The starting design is a 94-residue helical minibinder that lays its first and third helices against a histidine kinase from Sporomusaceae, possibly a single domain of that protein.

Target: MINDVQDVKDVAKEKSRQLNCEIDKELKLQERLNRIAHDLRDAVDMTIEMRQQSPQSKGEVTRLWENFLGQFLGYIKHRSKESKDNLLSGISWTRMKLF

Starting design: NSSDSDEEAFDEFYEQAEAAVLPLFMAVIDPEGTSQEELEELAALLRSIAERAKEIAAEVSDEIDKQMARSLAEMFDEFDRQVVELIRERARNS

The predicted pose of the binder on its target:
Amino acid sequence: MINDVQDVKDVAKEKSRQLNCEIDKELKLQERLNRIAHDLRDAVDMTIEMRQQSPQSKGEVTRLWENFLGQFLGYIKHRSKESKDNLLSGISWTRMKLF
Amino acid sequence: NSSDSDEEAFDEFYEQAEAAVLPLFMAVIDPEGTSQEELEELAALLRSIAERAKEIAAEVSDEIDKQMARSLAEMFDEFDRQVVELIRERARNS
Repeated sequence: MINDVQDVKDVAKEKSRQLNCEIDKELKLQERLNRIAHDLRDAVDMTIEMRQQSPQSKGEVTRLWENFLGQFLGYIKHRSKESKDNLLSGISWTRMKLF
Repeated sequence: NSSDSDEEAFDEFYEQAEAAVLPLFMAVIDPEGTSQEELEELAALLRSIAERAKEIAAEVSDEIDKQMARSLAEMFDEFDRQVVELIRERARNS
């Protein structure tokens, strides 16, 4: 009787710990993505300023962004093949309102 | 062999797609500063990139490569659609 009650409490505690661990991992990922988004906004602001201050720098800035995007997409493809999991799958591009 | 030619196709695709990155970002950030002609050029570029990704999906043999190419095609198709809608909205409001 008491052992049966304790067994139920033990299962509930383990389930709660597993859920909290998953929530913590999600929060850590969100924090990392927030920092990345901040740096991207800064890079866009720098891009705008450079293009306004020096029209001659437009080509160089474009090459920097091209290299960044190419390396990022290439990395996603590489890791998708390594993990046998398309890391772009399930993304709803329609939710990405650009305008 | 076929795996090497698949990687070459993706490398060429990424070079093509890279050309759209900054024009798309600038149109998103500063649509007032982007002309109607620039938007039309951007839409055409996004459409051609999406079509190339669909060709790659049909050509490559690896299942992850196919899925990745399809995902990229969907992304550029949606971006094309949103640019075209902005073009249409400006025509209605001008």

All structures and binding outcomes here are predictions, with no experimental measurements behind them. Each variant is made from, and compared with, the current lead, initially the starting design. Edited residues are always the binder's, and the residues they touch are the target's.

## Variant 1

Problem: Met68 packs against target Ile76 and Leu88, and Phe79 against Met96 and Leu98. After Met68→His and Phe79→Val, does predicted binding go down?

Solution: No, it stays about level, and the lead stands. The pose shifts: His68 hydrogen-bonds to target Asn86, Val79 keeps only Leu98, and binder Asp11 gains a salt bridge to target Lys81. Polar gains may offset lost packing.

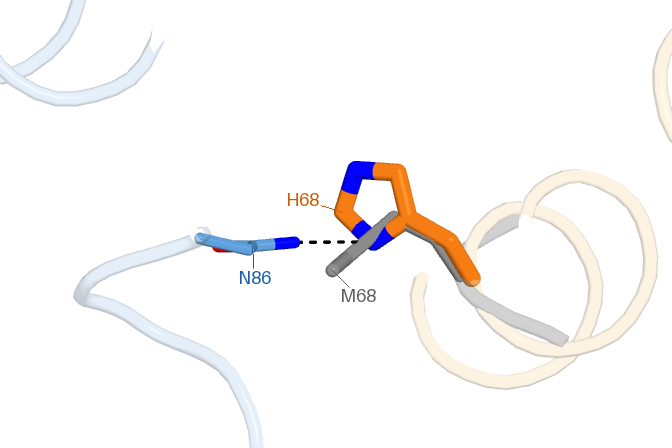
Met68→His near target Asn86, with the old binder laid onto the new pose (old side chain gray, new orange, target blue). Each close-up shows one of several predicted models, with close polar atoms joined by dashes; the discussion ignores those that don't recur across predictions.

## Variant 2

Problem: Glu18 lies against target Glu66 and Gly70, Asp62 grazes Lys81, and Glu78 rests on Trp93 and Thr94. Categorise Glu18→Asp, Asp62→Glu and Glu78→Arg together: predicted to enhance affinity, reduce it or be neutral?

Solution: Affinity-reducing in the model, and discarded. No reliable pose emerges, so contacts cannot explain the loss.

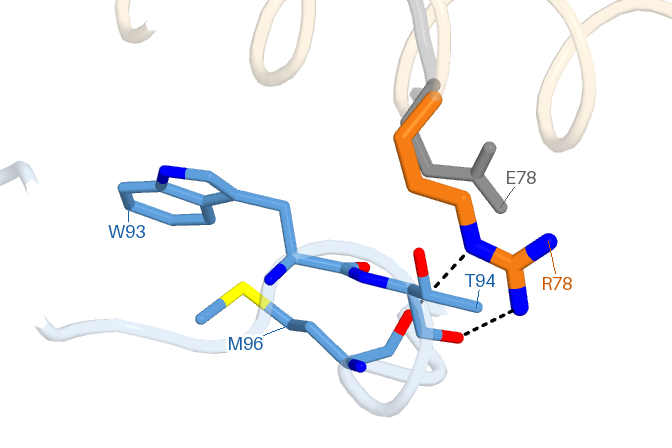
Glu78→Arg near target Trp93, Thr94 and Met96.

## Variant 3

Problem: Phe10 touches target Lys77, Ala27 brushes Phe99, and Gln82 hydrogen-bonds to the backbone of Met96 and Leu98. Do Phe10→Tyr, Ala27→Val and Gln82→Phe disrupt predicted association?

Solution: Yes, it is disrupted, and the lead stays. The placement is uncertain. Phenylalanine cannot make glutamine's hydrogen bonds, which may contribute.

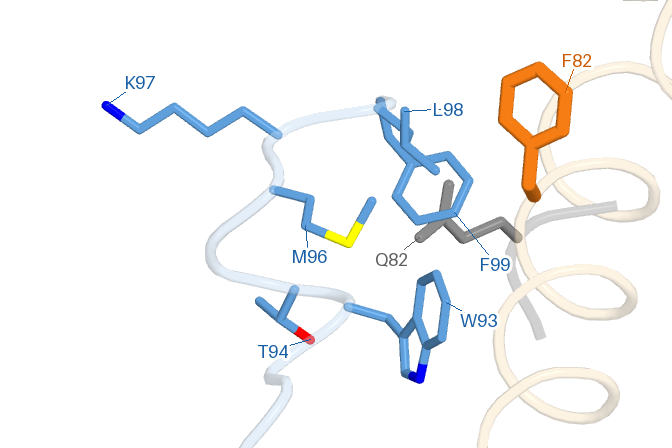
Gln82→Phe beside target Met96, Leu98 and Phe99.

## Variant 4

Problem: Tyr14 packs against target Leu73 and Lys77, Ser71 hydrogen-bonds to Asn86, and Gln82 holds the tail's backbone. Does predicted binding fall with Tyr14→Thr, Ser71→Phe and Gln82→Ile?

Solution: Yes, it falls, and the edits are dropped. No dependable pose forms. Losing an aromatic ring or either hydrogen-bonding side chain could be responsible.

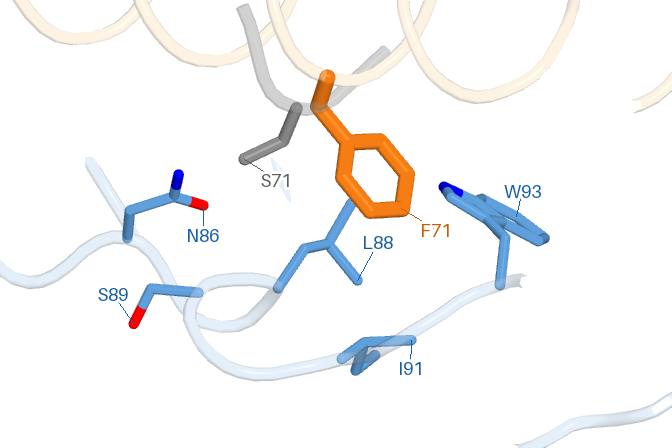
Ser71→Phe near target Asn86 and Leu88.

## Variant 5

Problem: Leu22, in the first helix, contacts target Thr62 and Trp65. How would you categorise the predicted effect of Leu22→Thr?

Solution: Affinity-enhancing in the model, giving a new lead. Thr22 meets target Glu66, while binder Asp11 gains a salt bridge to Lys77 and binder Tyr14 a hydrogen bond to the Leu73 backbone. The smaller side chain may let the helix settle more closely.

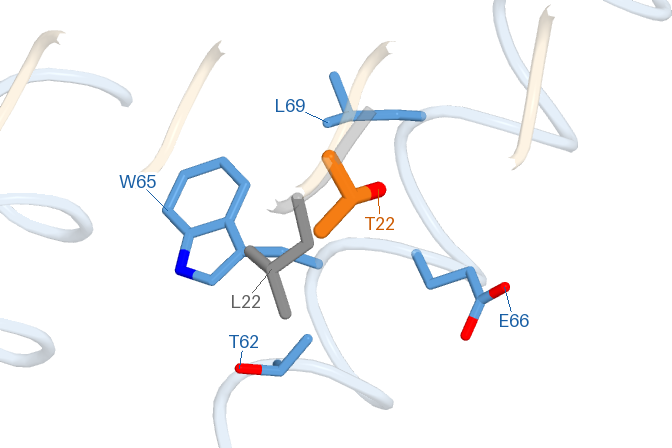
Leu22→Thr near target Thr62, Trp65 and Glu66, with the old binder laid onto the new pose.

## Variant 6

Problem: Phe25 sits against target Trp65 and Leu69, and Val83 against Phe99. Do Phe25→Gln and Val83→Trp disrupt modelled association?

Solution: Yes, severely, and neither is kept. The model cannot place the binder reliably. Glutamine probably suits the hydrophobic patch poorly, and tryptophan may crowd the tail.

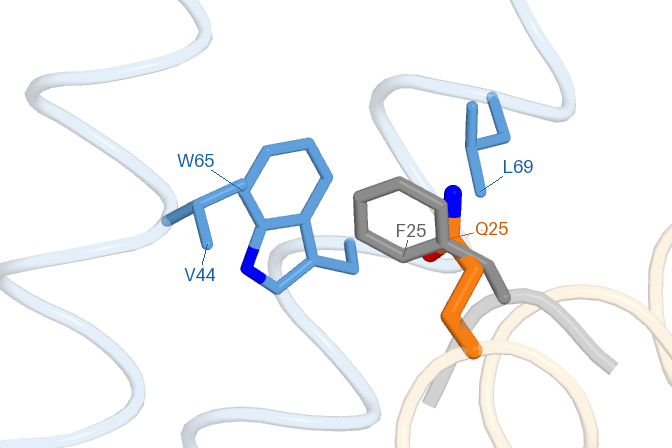
Phe25→Gln near target Trp65 and Leu69, laid onto the earlier pose.

## Variant 7

Problem: Thr22 touches target Glu66, and Met26 touches Trp65. After Thr22→Gln and Met26→Glu, does predicted binding decline?

Solution: Yes, steeply, so the lead holds. The pose is unresolved. Extra length at 22 or a charge against the target's tryptophan could be the cause.

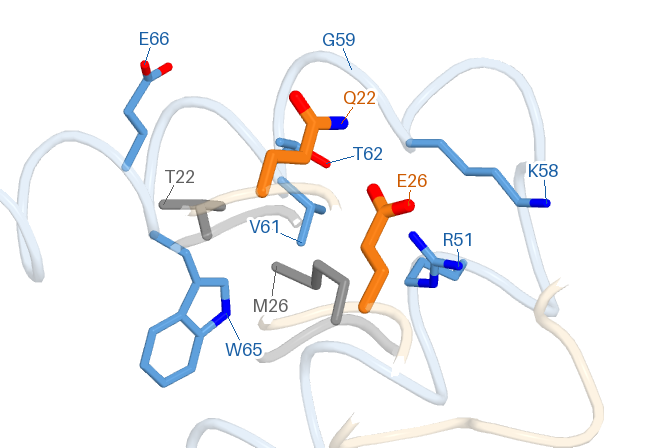
Thr22→Gln and Met26→Glu near target Trp65 and Glu66, laid onto the earlier pose.

## Variant 8

Problem: Met26 lies against target Trp65. Which category of predicted affinity change fits Met26→Arg alone?

Solution: Strongly affinity-reducing in the model, and set aside. No trustworthy pose results. Both charges have now accompanied large losses, suggesting that this position prefers a nonpolar side chain.

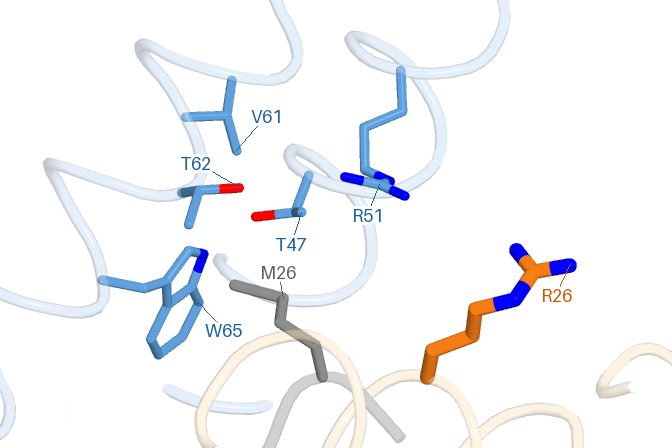
Met26→Arg near target Arg51 and Trp65.

## Variant 9

Problem: Glu18 skims target Gly70, Leu73 and Gly74, Phe25 covers Trp65 and Leu69, and Glu78 meets Trp93 and Thr94. Do Glu18→Arg, Phe25→Glu and Glu78→Ala disrupt predicted association?

Solution: Yes, greatly, and the lead remains. No clear pose emerges. Burying a charge at 25 is a plausible cause, though it is not tested alone.

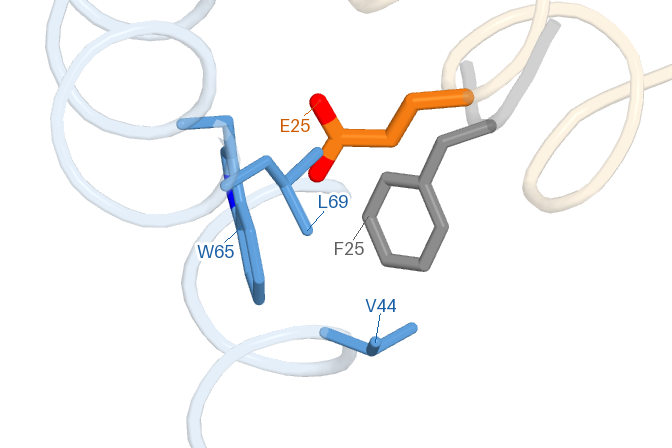
Phe25→Glu near target Trp65 and Leu69, laid onto the earlier pose.

## Variant 10

Problem: Tyr14 hydrogen-bonds to target Leu73 and packs against it and Lys77, while Glu78 touches Trp93 and Thr94. Does predicted binding drop with Tyr14→Val and Glu78→His?

Solution: Yes, it drops, and both are discarded. Val14 only grazes target Lys77, while His78 adds hydrogen bonds to the Trp93 and Met96 backbone. Losing tyrosine's contacts may outweigh that gain.

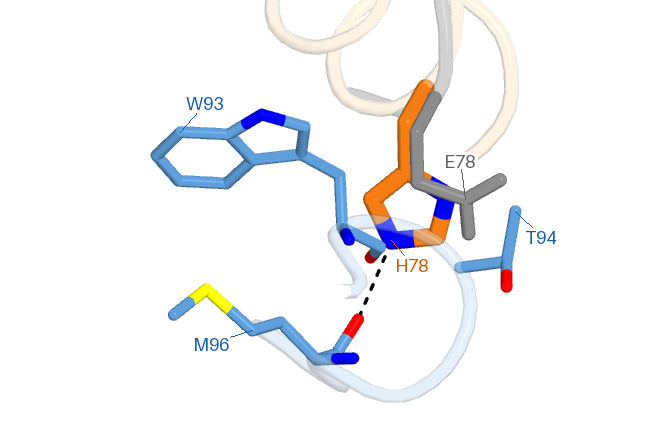
Glu78→His beside target Trp93, Thr94 and Met96.

## Variant 11

Problem: Glu78, in the third helix, rests on target Trp93 and Thr94. Categorise the predicted effect of Glu78→Lys.

Solution: Affinity-reducing in the model, leaving the lead unchanged. Lys78 keeps both contacts, but binder Tyr14 loses its hold on target Leu73 as other contacts rearrange. Positive charge may suit this lysine-rich target region poorly, though the local contacts do not show why.

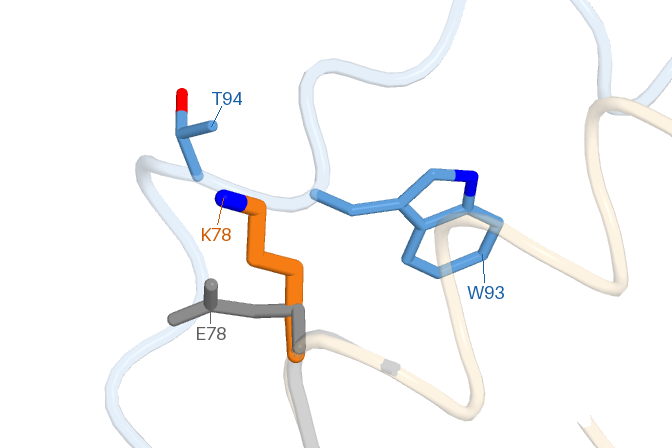
Glu78→Lys beside target Trp93 and Thr94.

## Variant 12

Problem: Leu24 contacts target Leu98, Glu74 brushes Trp93, and Glu78 meets Trp93 and Thr94. Do Leu24→Met, Glu74→Asp and Glu78→Pro disrupt modelled association?

Solution: No, it is promoted, and all three enter the lead. Met24 and Asp74 make no steady contact, and Pro78 touches Thr94. The backbone of binder Gly33 gains hydrogen bonds to target Arg51 and Lys58. Proline often bends helices and might adjust the fit, but no edit can be credited alone.

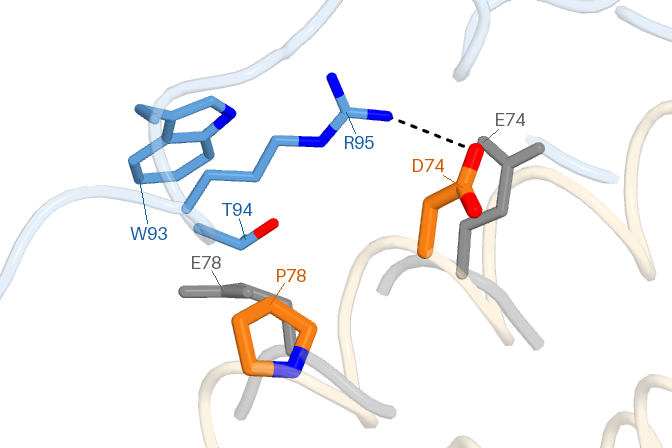
Glu78→Pro and Glu74→Asp near target Trp93, Thr94 and Arg95.

## Variant 13

Problem: Ile64 nestles among target Ser80, Lys81, Lys84 and Asp85, and Pro78 touches Thr94. After Ile64→Tyr and Pro78→Lys, does predicted binding go down?

Solution: Yes, sharply, and neither is retained. The placement is unreliable. Tyrosine may overfill the niche, and lysine at 78 has already fared poorly alone.

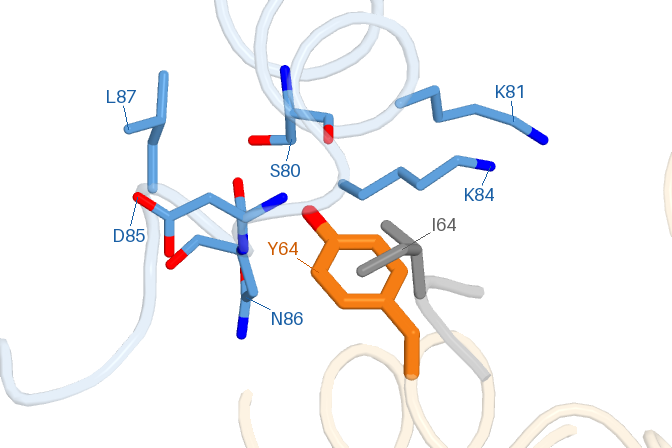
Ile64→Tyr near target Ser80, Lys81, Lys84 and Asp85, laid onto the earlier pose.

## Variant 14

Problem: Val28 packs against target Leu98 and Phe99, while Ser71 and the backbone of Gln67 hydrogen-bond to Asn86. Categorise the predicted effect of Val28→Leu, Gln67→Tyr and Ser71→Arg.

Solution: Strongly affinity-reducing in the model, so the lead stands. No credible pose appears. All three side chains grow, which suggests crowding.

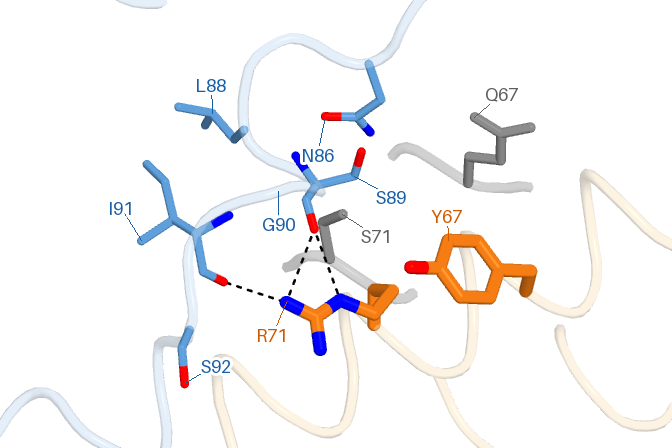
Ser71→Arg and Gln67→Tyr near target Asn86 and Leu88.

## Variant 15

Problem: Gln82 hydrogen-bonds to the backbone of target Met96 and Leu98 and touches Phe99. Does Gln82→His disrupt predicted association?

Solution: No, it is essentially unaffected, and the lead keeps glutamine. His82 loses the hydrogen bonds but still touches target Phe99, which binder Pro78 now also reaches. Those bonds seem dispensable here, perhaps because packing compensates.

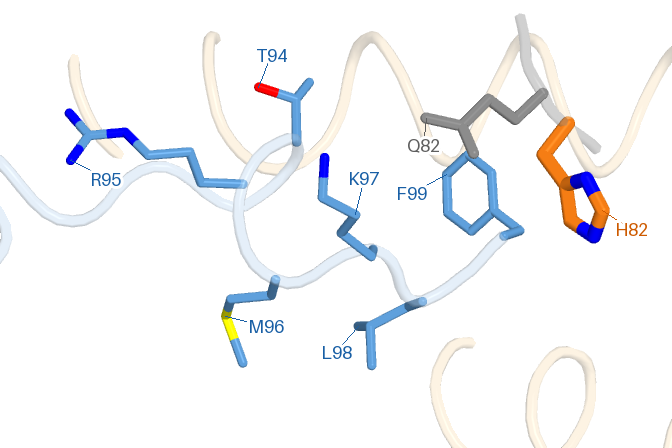
Gln82→His beside target Met96, Leu98 and Phe99.

## Variant 16

Problem: Ile29 contacts target Val44, and Gln82 lies along the tail from Met96 to Phe99. Does predicted binding fall with Ile29→Tyr and Gln82→Trp?

Solution: Yes, by a wide margin, and both are dropped. The model settles on no firm pose. Either large ring might be too bulky.

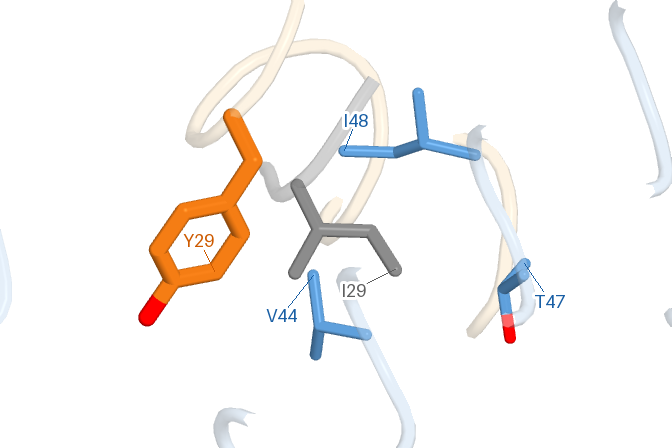
Ile29→Tyr near target Val44, Thr47 and Ile48.

## Variant 17

Problem: Val28 lies against target Leu98 and Phe99, while Asp74 has no steady partner. Categorise the predicted effect of Val28→Ala with Asp74→Glu, which restores the original residue.

Solution: Affinity-enhancing in the model, making this the lead. Ala28 keeps Phe99, and Glu74 grazes Trp93. Binder Met26, Ala27 and Phe79 gain contacts with target Arg51, Phe99 and Met96, respectively. Alanine may allow a closer approach, though the edits are not separated.

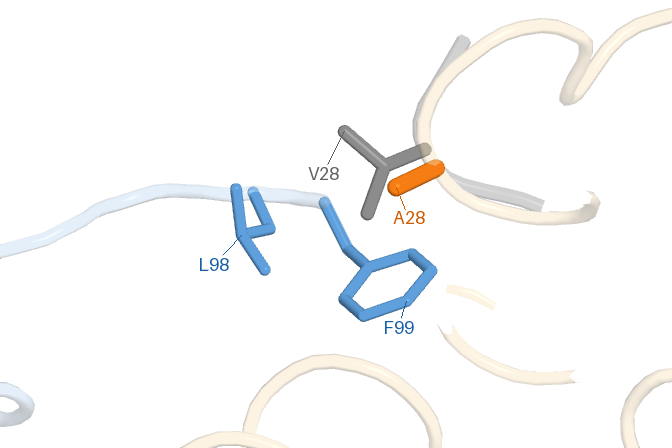
Val28→Ala beside target Leu98 and Phe99.

## Variant 18

Problem: In the binder's first loop, Pro31 has no steady contact, and the Gly33 backbone hydrogen-bonds to target Lys58. Do Pro31→Val and Gly33→Ala disrupt modelled association?

Solution: No, it barely changes, and the lead stays. Val31 brushes target Phe99, and Ala33 only skims Arg51 and Lys58. The lost hydrogen bond probably contributes little.

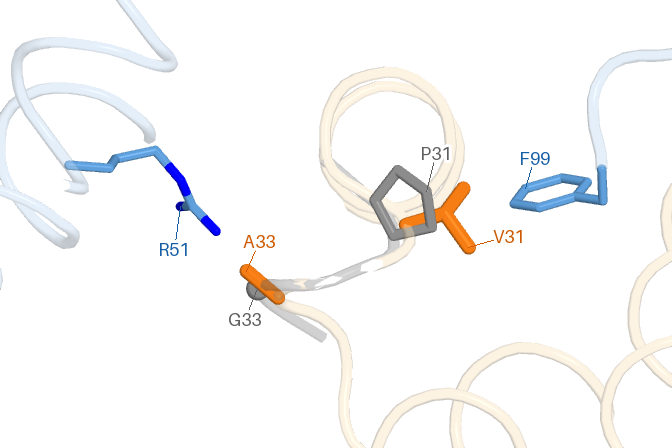
Gly33→Ala and Pro31→Val near target Arg51 and Phe99.

## Variant 19

Problem: Glu18 and Val21 touch target Leu73, Glu18 hydrogen-bonds to the Gly74 backbone, and Gln67's backbone bonds to Asn86. After Glu18→Lys, Val21→Ser and Gln67→Glu, does predicted binding go down?

Solution: No, it stays roughly level, and the edits are not adopted. Lys18 packs against Gly70 and Leu73, and Ser21 grazes Leu69 and Leu73. Glu67 keeps the Asn86 bond, presumably because it comes from the backbone.

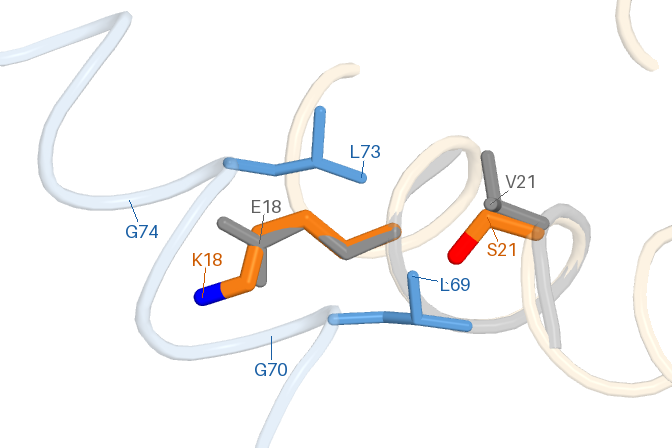
Glu18→Lys and Val21→Ser near target Leu69, Gly70, Leu73 and Gly74.

## What the predictions favor

The best design is variant 17, which carries Leu22→Thr, Leu24→Met, Val28→Ala and Glu78→Pro. It has a confidently modelled interface and is predicted to bind far better than the start.

Final design: NSSDSDEEAFDEFYEQAEAAVTPMFMAAIDPEGTSQEELEELAALLRSIAERAKEIAAEVSDEIDKQMARSLAEMFDPFDRQVVELIRERARNS

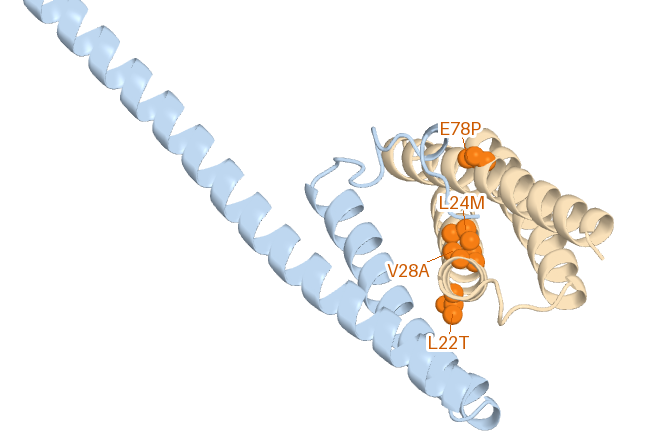
The final complex, with the target pale blue, the binder pale orange and side chains that differ from the start as orange spheres.

On the binder's first helix, the predictions favor aromatic Tyr14 against target Leu73 and Lys77, and nonpolar Phe25, Met26 and Ile29 over the patch around Trp65, Leu69 and Val44. Small residues appear to suit positions 22 and 28.

On the third helix, they favor aliphatic Ile64 beside target Lys81, small polar Ser71 at Asn86, and Pro78 beside Trp93 and Thr94. Binder Phe79, Gln82 and Val83 line the target's tail, though position 82 also accepts histidine. Acidic binder residues 11, 30 and 65 pair with target Lys77, Arg51 and Lys81.

The clearest edits to avoid are arginine at 26 and lysine at 78, each predicted to weaken binding alone. Polar replacements at 25, smaller residues at 14, and extra bulk at 28, 29, 64, 71 or 83 also look unfavorable, although that evidence comes only from combined edits.